Client: My target, an F-box associated domain-containing protein from Brassica, has a phenylalanine at the very end of the sequence shown. How does my minibinder meet it?

Target: MLISKRCVNECVVDDVLYSHDRVMNTLRAYDPNQKSWRVVEGVEELLARTICSDWSYTVRYGGNLALLFRRPGEIWCAEISLERRLGGEIWGKLSGVIRF

Starting binder: MSRSLSLLFLPIRVLFEMAVEAAKSDDSDEEKEAQYQLKTIKRMAKKYVKKNGPDPRLEKFVKKIEKAFYKNDFKEYKKLLQ

Co-folded model of the target and the binder:
């Protein structure tokens, strides 16, 4: 079916709403105090690998975020830890990946 | 090793959900896609076993998924997706 019908692009981790914007190829975190979205820093290279995927899933995995997607001949399951820094920035770090 | 197994169950559940959803349509192309997803699940399990050795929990889970899908057992499907 179409990629958009097989995508789950939002999840909540530690009371923060995250959204994977597949058009802009960014991961965003909603800031309820500013009522706006901030781009999550540090995962740009990982997200670049999702561009041609026919499906993807963004889900909570414990205290982290898991990004699942398909590339030709393989499936990626990437765990992203999330850190709020003093300036209000949210940084993601790839903490684990398995490719099948 | 336990982290690797834990990360494997996530995509297996996602692929199974996709396979069940595809199979609900009366479209033969969607049925072929559902079969492809189940084949992918088995391939992922085989790759895990090749790298890490057999795991009874994984083997039981994959067998339950396959049986539930082919029997159209929606009650078992819901349990497997928890």
């Amino acid at each position: 079916m179409l990629i958009s019908k097989r995508c789950v692009n939002e999840c909540v981790v530690d009371d923060v709403l995250y959204s994977h914007d597949r058009v802009m190829n960014t991961l965003r975190a909603y800031d309820p105090n500013q009522k706006s979205w901030r781009v999550v820093e540090g995962v740009e290279e990982l997200l670049a690998r999702t561009i041609c995927s026919d499906w993807s899933y963004t889900v909570r995995y414990g205290g982290n975020l898991a990004l699942l997607f398909r590339r030709p001949g393989e499936i990626w399951c990437a765990e992203i830890s999330l850190e709020r820094r003093l300036g209000g920035e949210i940084w993601g770090k790839l903490s684990g990946v398995i490719r099948f | 090793m336990s982290r690797s197994l834990s990360l494997l169950f996530l995509p297996i559940r996602v692929l199974f959900e996709m396979a069940v959803e595809a199979a609900k349509s009366d479209d033969s192309d969607e049925e072929k896609e559902a079969q492809y997803q189940l084949k992918t699940i088995k391939r992922m399990a085989k790759k895990y076993v090749k790298k890490n050795g057999p795991d009874p929990r994984l083997e039981k889970f994959v067998k339950k998924i396959e049986k539930a899908f082919y029997k159209n057992d929606f009650k078992e499907y819901k349990k497997l997706l928890q």

Consultant: That residue, Phe100, touches binder Leu8 and Pro11 in helix 1, and Met44 and Lys47 in helix 2. Helix 1 also lies across a largely hydrophobic strand surface that includes target Trp55, Tyr57, Tyr61 and Leu68. None of these binders has been made or assayed, so structures and outcomes alike are predictions.

Client: What does Leu8Gly + Val14Ile + Gln37Glu + Met44Ala do to the binder?

Consultant: It is predicted to be very harmful, and no reliable pose emerges. Shrinking Leu8 and Met44 probably uncovers target Phe100, and glycine can loosen a helix, though no substitution is isolated. The starting design remains the incumbent, the best so far, on which each variant is built.

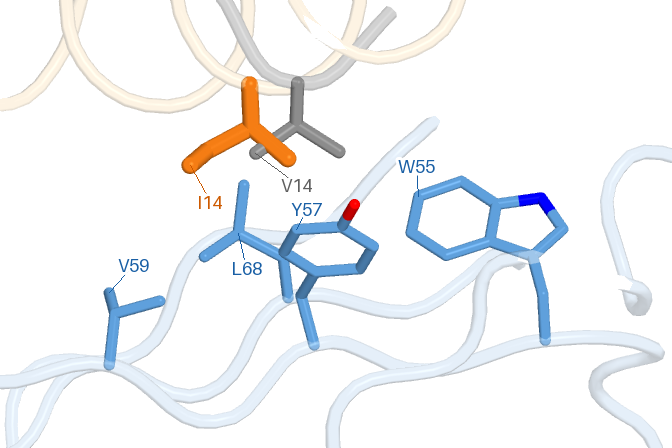
Val14Ile near target Trp55 and Tyr57, with the old side chain gray, the new one orange and target residues blue. In every panel, a dashed line is a polar contact in that particular model; only those that persist from model to model count as bonds in the text.

Client: And Arg3Lys + Gln37Met?

Consultant: Predicted affinity is about the same, so the incumbent stays. In helix 1, lysine keeps the salt bridge to target Glu79 but loses arginine's hydrogen bond to the target's Ser95 backbone. Met37 finds no steady partner, and new hydrogen bonds elsewhere bring no net benefit.

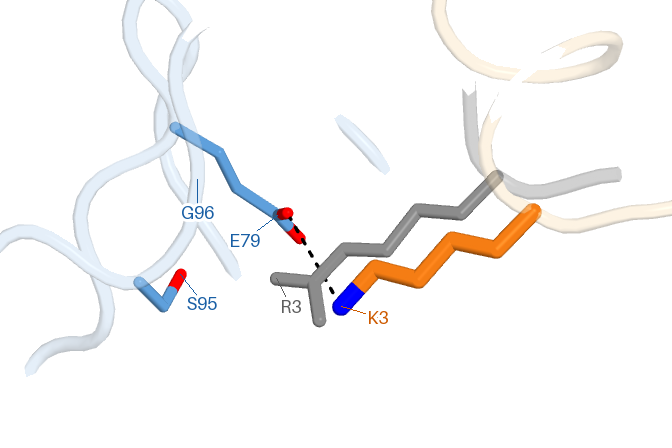
Arg3Lys beside target Glu79 and Ser95.

Client: What about Val14Pro + Met18Leu + Glu30Arg + Glu33Lys?

Consultant: The set is predicted to be harmless, but is not adopted. Pro14 keeps target Tyr57 and releases Trp55, which binder Leu18 still touches. Proline usually strains a helix, but the pose shifts, and new contacts with target Ile75 and Arg70 may compensate.

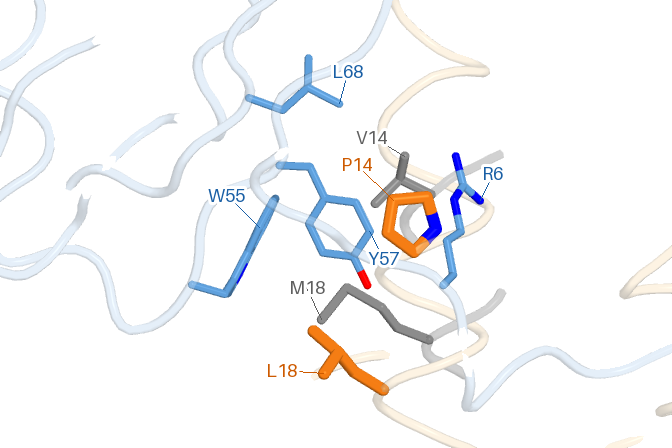
Val14Pro and Met18Leu near target Trp55 and Tyr57.

Client: How does Arg3His + Ser6Phe + Leu10Ile + Val14Lys fare?

Consultant: Predicted affinity is lower, with no dependable pose. The incumbent's Arg3 pairs with target Glu79, its Ser6 hydrogen-bonds to target Tyr61, and its Val14 rests against aromatic rings. Disrupting those polar links while pushing a charge into a hydrophobic patch could explain the drop.

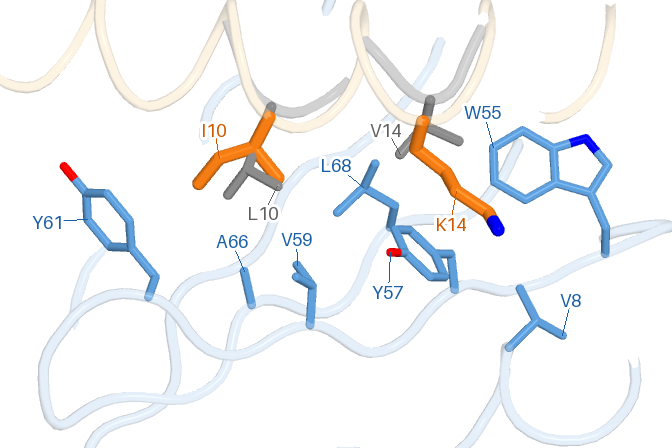
Leu10Ile and Val14Lys among target Trp55, Tyr57, Tyr61 and Leu68.

Client: And Arg3Lys alone?

Consultant: It is predicted to be harmless, without displacing the incumbent. The salt bridge to target Glu79 survives, suggesting that the charge matters more than the lost backbone hydrogen bond.

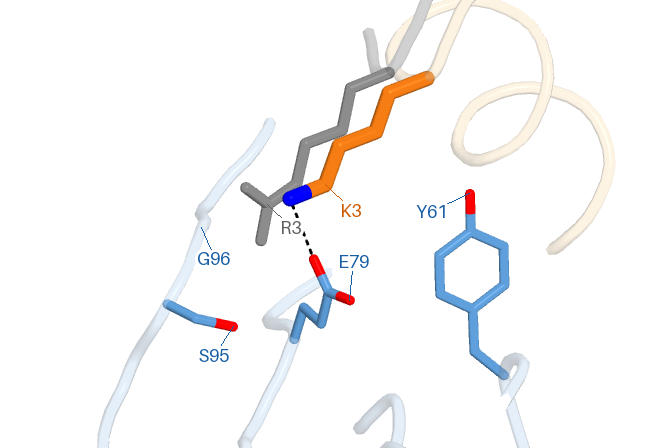
Arg3Lys with target Tyr61, Glu79 and Ser95.

Client: What of Arg3Gln + Glu30Trp?

Consultant: This pair is predicted to be harmful, and its placement is uncertain. Neutral glutamine cannot form a salt bridge with target Glu79, while tryptophan adds bulk where helix 2 only grazes target Arg6. Either could be responsible.

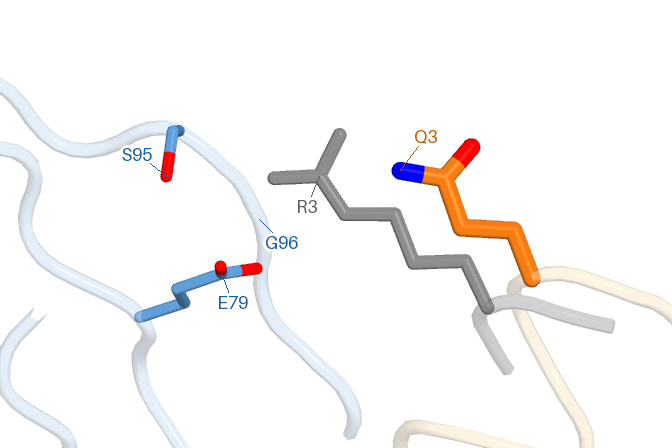
Arg3Gln near target Glu79 and Ser95.

Client: How about Ser6Glu + Leu7Met + Met44Ile + Asn72Lys?

Consultant: Predicted affinity is essentially unchanged, and nothing carries forward. Glu6 has a backbone hydrogen bond with target Tyr61, and Met7 keeps leucine's partners while adding target Glu79. Ile44 still meets target Phe100, and Lys72, in a loop, has no lasting contact.

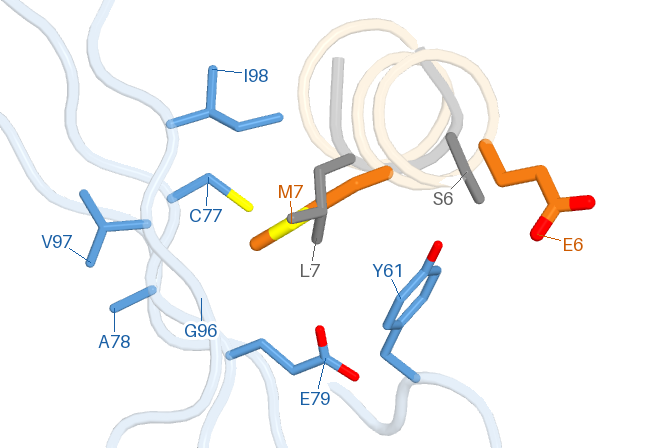
Leu7Met and Ser6Glu near target Tyr61, Cys77, Glu79 and Ile98.

Client: And Leu8Ala + Leu10Tyr + Pro11Gln + Lys47Thr?

Consultant: Predicted affinity is much lower, with no trustworthy pose. Three of the replaced residues touch target Phe100, and binder Leu10 sits against target Val59, Tyr61 and Leu68. Altering size and polarity at so many places probably spoils the hydrophobic fit.

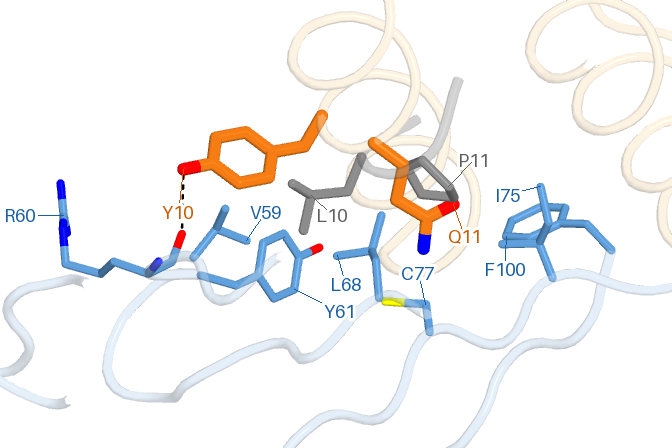
Pro11Gln and Leu10Tyr among target Tyr61, Leu68 and Phe100.

Client: What does Glu17Phe do?

Consultant: It is predicted to be helpful, and this variant becomes the incumbent. The glutamate in helix 1 only brushes target Tyr57, whereas phenylalanine lies against target Ile3, Lys5 and Tyr57. The ring probably buries nonpolar surface that a carboxylate suits poorly. Binder Arg13 also gains target Met1, and binder Met44 gains target Ile75.

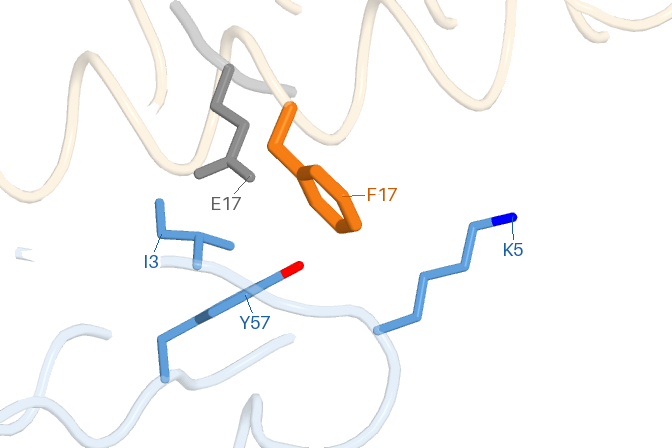
Glu17Phe beside target Ile3, Lys5 and Tyr57.

Client: On that background, what about Arg3Lys + Leu10Ile + Phe17Ile + Met44Ile?

Consultant: The combination is predicted to be harmful. Ile17 scarcely reaches target Tyr57, Lys3 loses target Glu79, and Ile44 loses target Ile75. Ile10 keeps target Tyr61 but otherwise changes partners. Removing the ring is a plausible cause, though the effects cannot be separated.

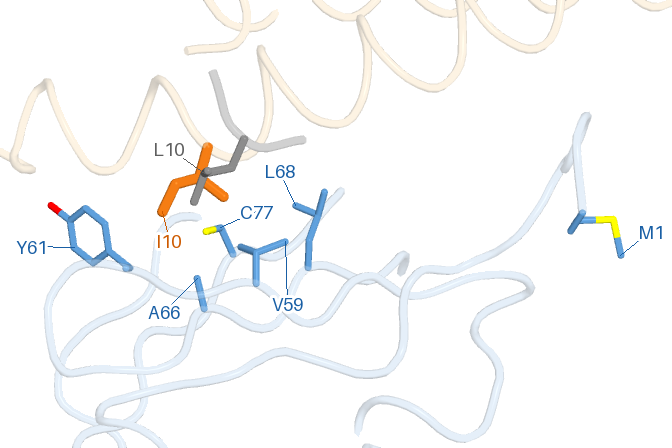
Leu10Ile among target Val59, Tyr61, Ala66 and Cys77.

Client: And Met18Leu + Glu21Lys + Lys47Glu + Gln82Glu?

Consultant: Predicted affinity is far lower, and the binder has no settled position. Binder Glu21 forms a salt bridge with target Lys5, so lysine there could turn attraction into repulsion. Binder Glu47 may likewise be unwelcome beside target Phe100, where the modelled chain ends.

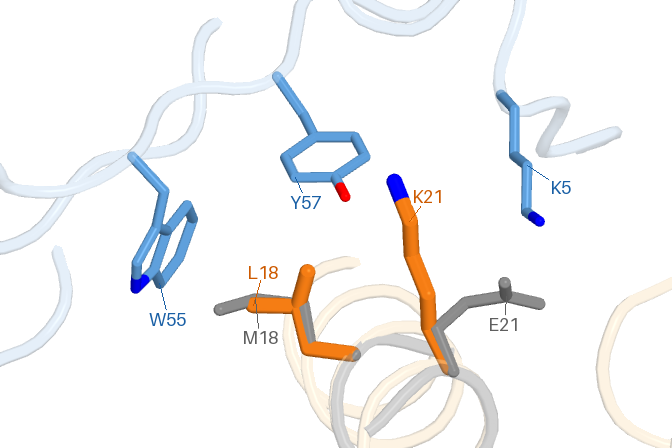
Met18Leu and Glu21Lys laid onto the earlier design's pose, near target Lys5, Trp55 and Tyr57.

Client: What happens with Leu7Ile + Tyr36Phe?

Consultant: It is predicted to be very harmful, leaving no reliable pose. Phe36, in helix 2, lacks the hydroxyl for tyrosine's hydrogen bond to target Arg70. Ile7 branches nearer the backbone than leucine and may fit poorly against target Tyr61, Cys77 and Ile98. Neither explanation is isolated.

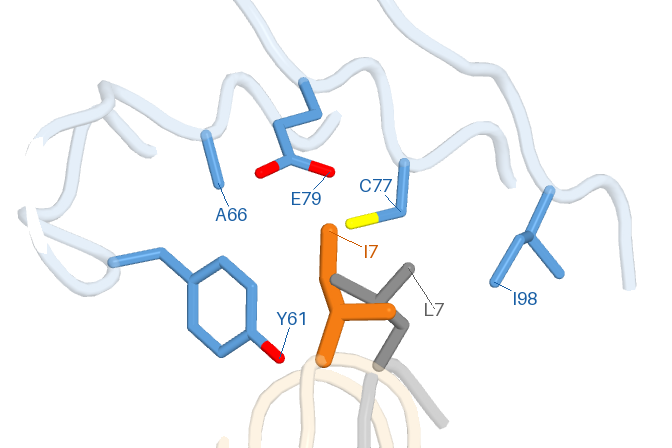
Leu7Ile among target Tyr61, Cys77 and Ile98.

Client: How about Pro11Thr + Gln82Asn?

Consultant: Predicted affinity is higher, and both substitutions enter the incumbent. Thr11 touches target Leu68 and Phe100, whereas proline in this background touches only the latter. Asn82 gives up a glancing contact with target Met1. Binder Glu33 gains a salt bridge to target Arg70, although some helix 1 packing is lost. Replacing proline may relax that helix, but the credit belongs to the pair.

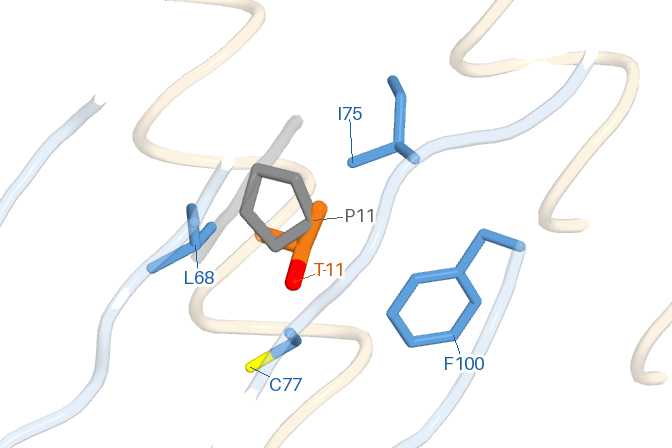
Pro11Thr near target Leu68 and Phe100.

Client: And Phe17Tyr?

Consultant: It is predicted to be harmless, and phenylalanine stays. Both rings rest on target Tyr57. Tyrosine adds a hydrogen bond to the target's Arg6 backbone, which perhaps only repays the cost of taking its hydroxyl out of water.

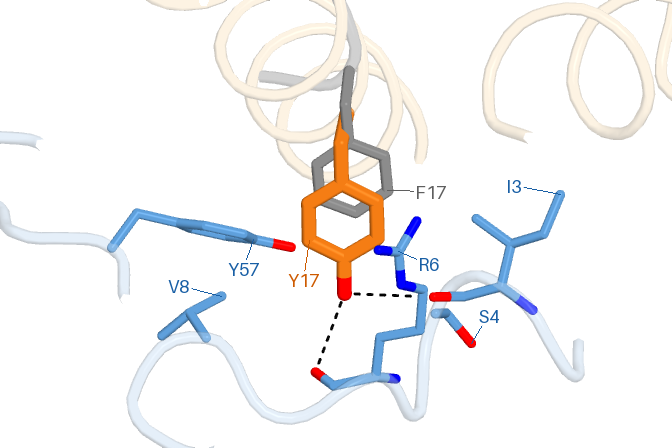
Phe17Tyr beside target Arg6 and Tyr57.

Client: What about Leu7Met by itself?

Consultant: This substitution is predicted to be helpful and carries forward. Methionine meets the same target residues, Tyr61, Cys77 and Ile98, so its partners alone do not explain the gain. Elsewhere, binder Met18 reaches target Ile3, and binder Arg43 hydrogen-bonds to the target's Phe100 backbone. A flexible, unbranched chain may fit better, a benefit possibly masked earlier by companion substitutions or a different background.

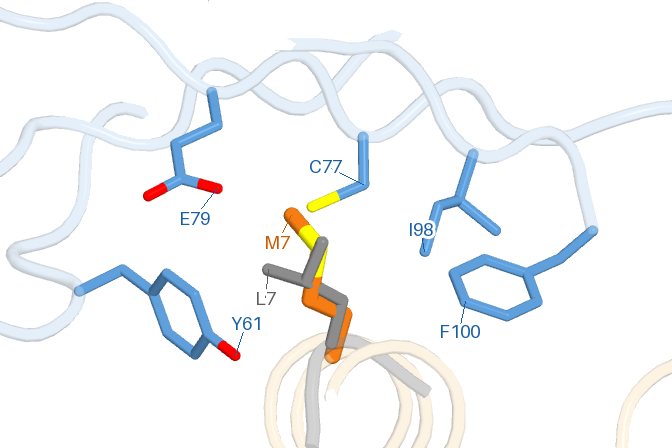
Leu7Met among target Tyr61, Cys77 and Ile98.

Client: And Ser4Glu + Tyr36Phe + Thr40Asp + Met44Ile?

Consultant: Predicted affinity is higher, making this the incumbent. Asp40, in helix 2, keeps threonine's contact with target Ile75 and adds a salt bridge to target Arg70. Glu4 lies against target Ile98, which serine only skims, while Ile44 keeps target Phe100 but leaves Ile75. The charge pair is an attractive explanation, though unproven among four substitutions.

In this background binder Tyr36 only leans on target Arg70, as phenylalanine also can. The earlier drop with Tyr36Phe may therefore reflect Leu7Ile, or a hydrogen bond that matters only in that setting.

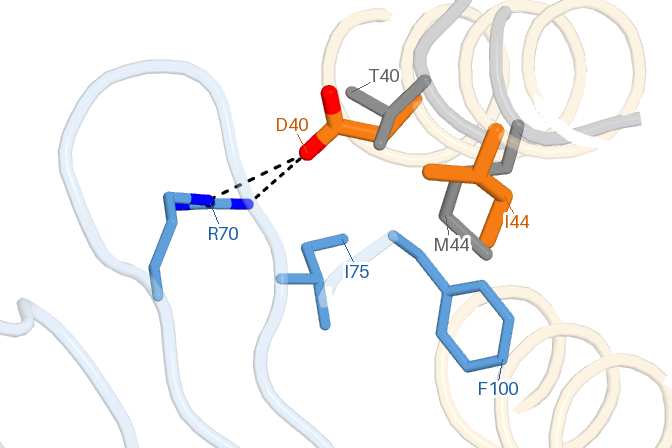
Met44Ile and Thr40Asp near target Arg70, Ile75 and Phe100.

Client: What does Arg3Lys + Tyr77Leu give?

Consultant: Predicted affinity stays level, so the incumbent holds. Lys3 retains the salt bridge to target Glu79 but loses target Ile98, and binder Phe36 slips off target Arg70. Binder position 77, in helix 4, has no steady target contact with either side chain.

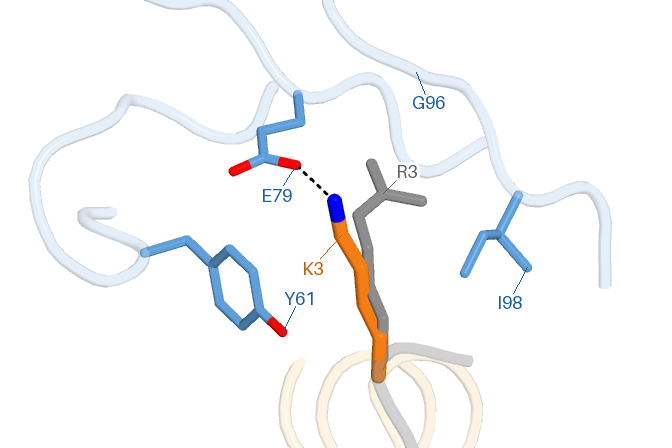
Arg3Lys near target Glu79 and Ile98.

Client: And Arg3Lys alone on this incumbent?

Consultant: Again it is predicted to be harmless, and arginine stays. Lysine pairs with target Glu79 without touching Ile98, so arginine's extra packing appears dispensable.

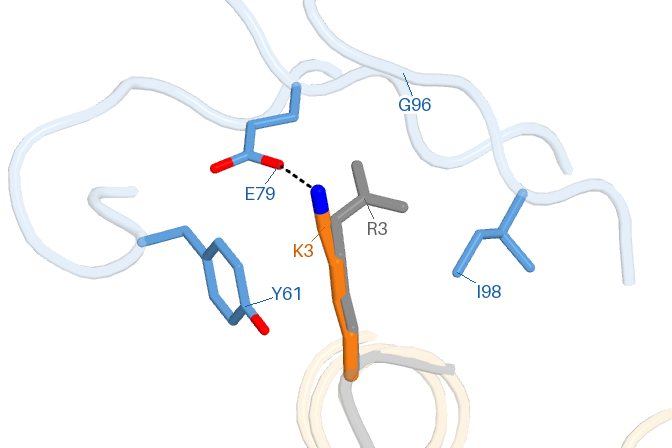
Arg3Lys with target Tyr61, Glu79 and Ile98.

Client: How does Thr11Trp + Gln37Thr fare?

Consultant: The pair is predicted to be very harmful, with no credible pose. Tryptophan is probably too large for threonine's place against target Leu68 and Phe100. The shorter Thr37 may also miss the hydrogen bond that glutamine now makes to target Arg70.

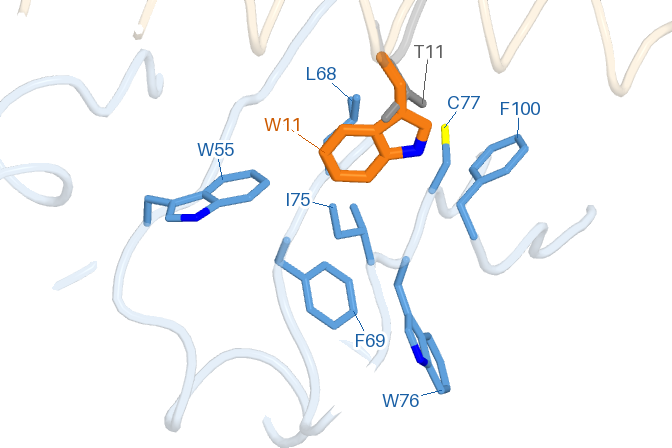
Thr11Trp among target Leu68, Ile75, Cys77 and Phe100.

Client: Which design is best overall?

Consultant: It is the incumbent carrying Ser4Glu + Leu7Met + Pro11Thr + Glu17Phe + Tyr36Phe + Thr40Asp + Met44Ile + Gln82Asn. Its predicted affinity is far higher than the starting design's, and its interface is modelled with confidence.

Final binder: MSRELSMLFLTIRVLFFMAVEAAKSDDSDEEKEAQFQLKDIKRIAKKYVKKNGPDPRLEKFVKKIEKAFYKNDFKEYKKLLN

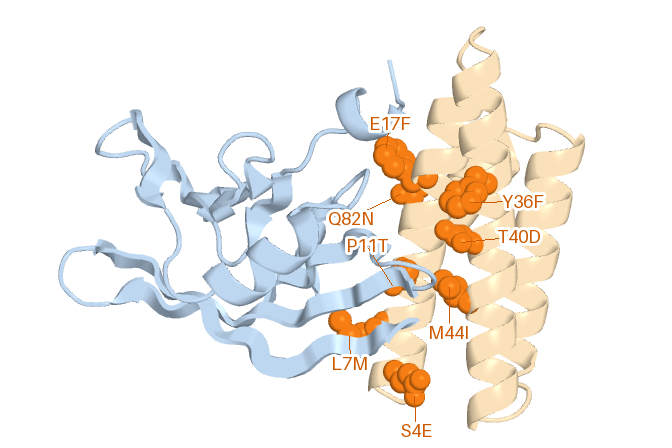
The whole final complex, with the target pale blue, the binder pale orange and side chains that differ from the start as orange spheres.

Client: So what does this target want from a binder?

Consultant: The predictions favor a mostly hydrophobic face on helix 1. The clearest evidence supports methionine at binder position 7, against target Tyr61, Cys77 and Ile98, and an aromatic ring at 17, against target Tyr57. Binder Leu10, Val14, Leu15 and Met18 complete that face, while Leu8, a small Thr11, Ile44 and Lys47 surround target Phe100.

Around the edge, they favor complementary polar groups: arginine or lysine at binder position 3 for target Glu79, and binder Gln37 and Asp40 for target Arg70, though those two are never varied alone.

They disfavor variants that strip side chains from around target Phe100, put great bulk at binder position 11, place isoleucine at 7, 10 or 17, remove the positive charge at 3, or reverse the charges at 21 and 47. Each of these warnings comes from combined substitutions, so the individual culprits remain uncertain.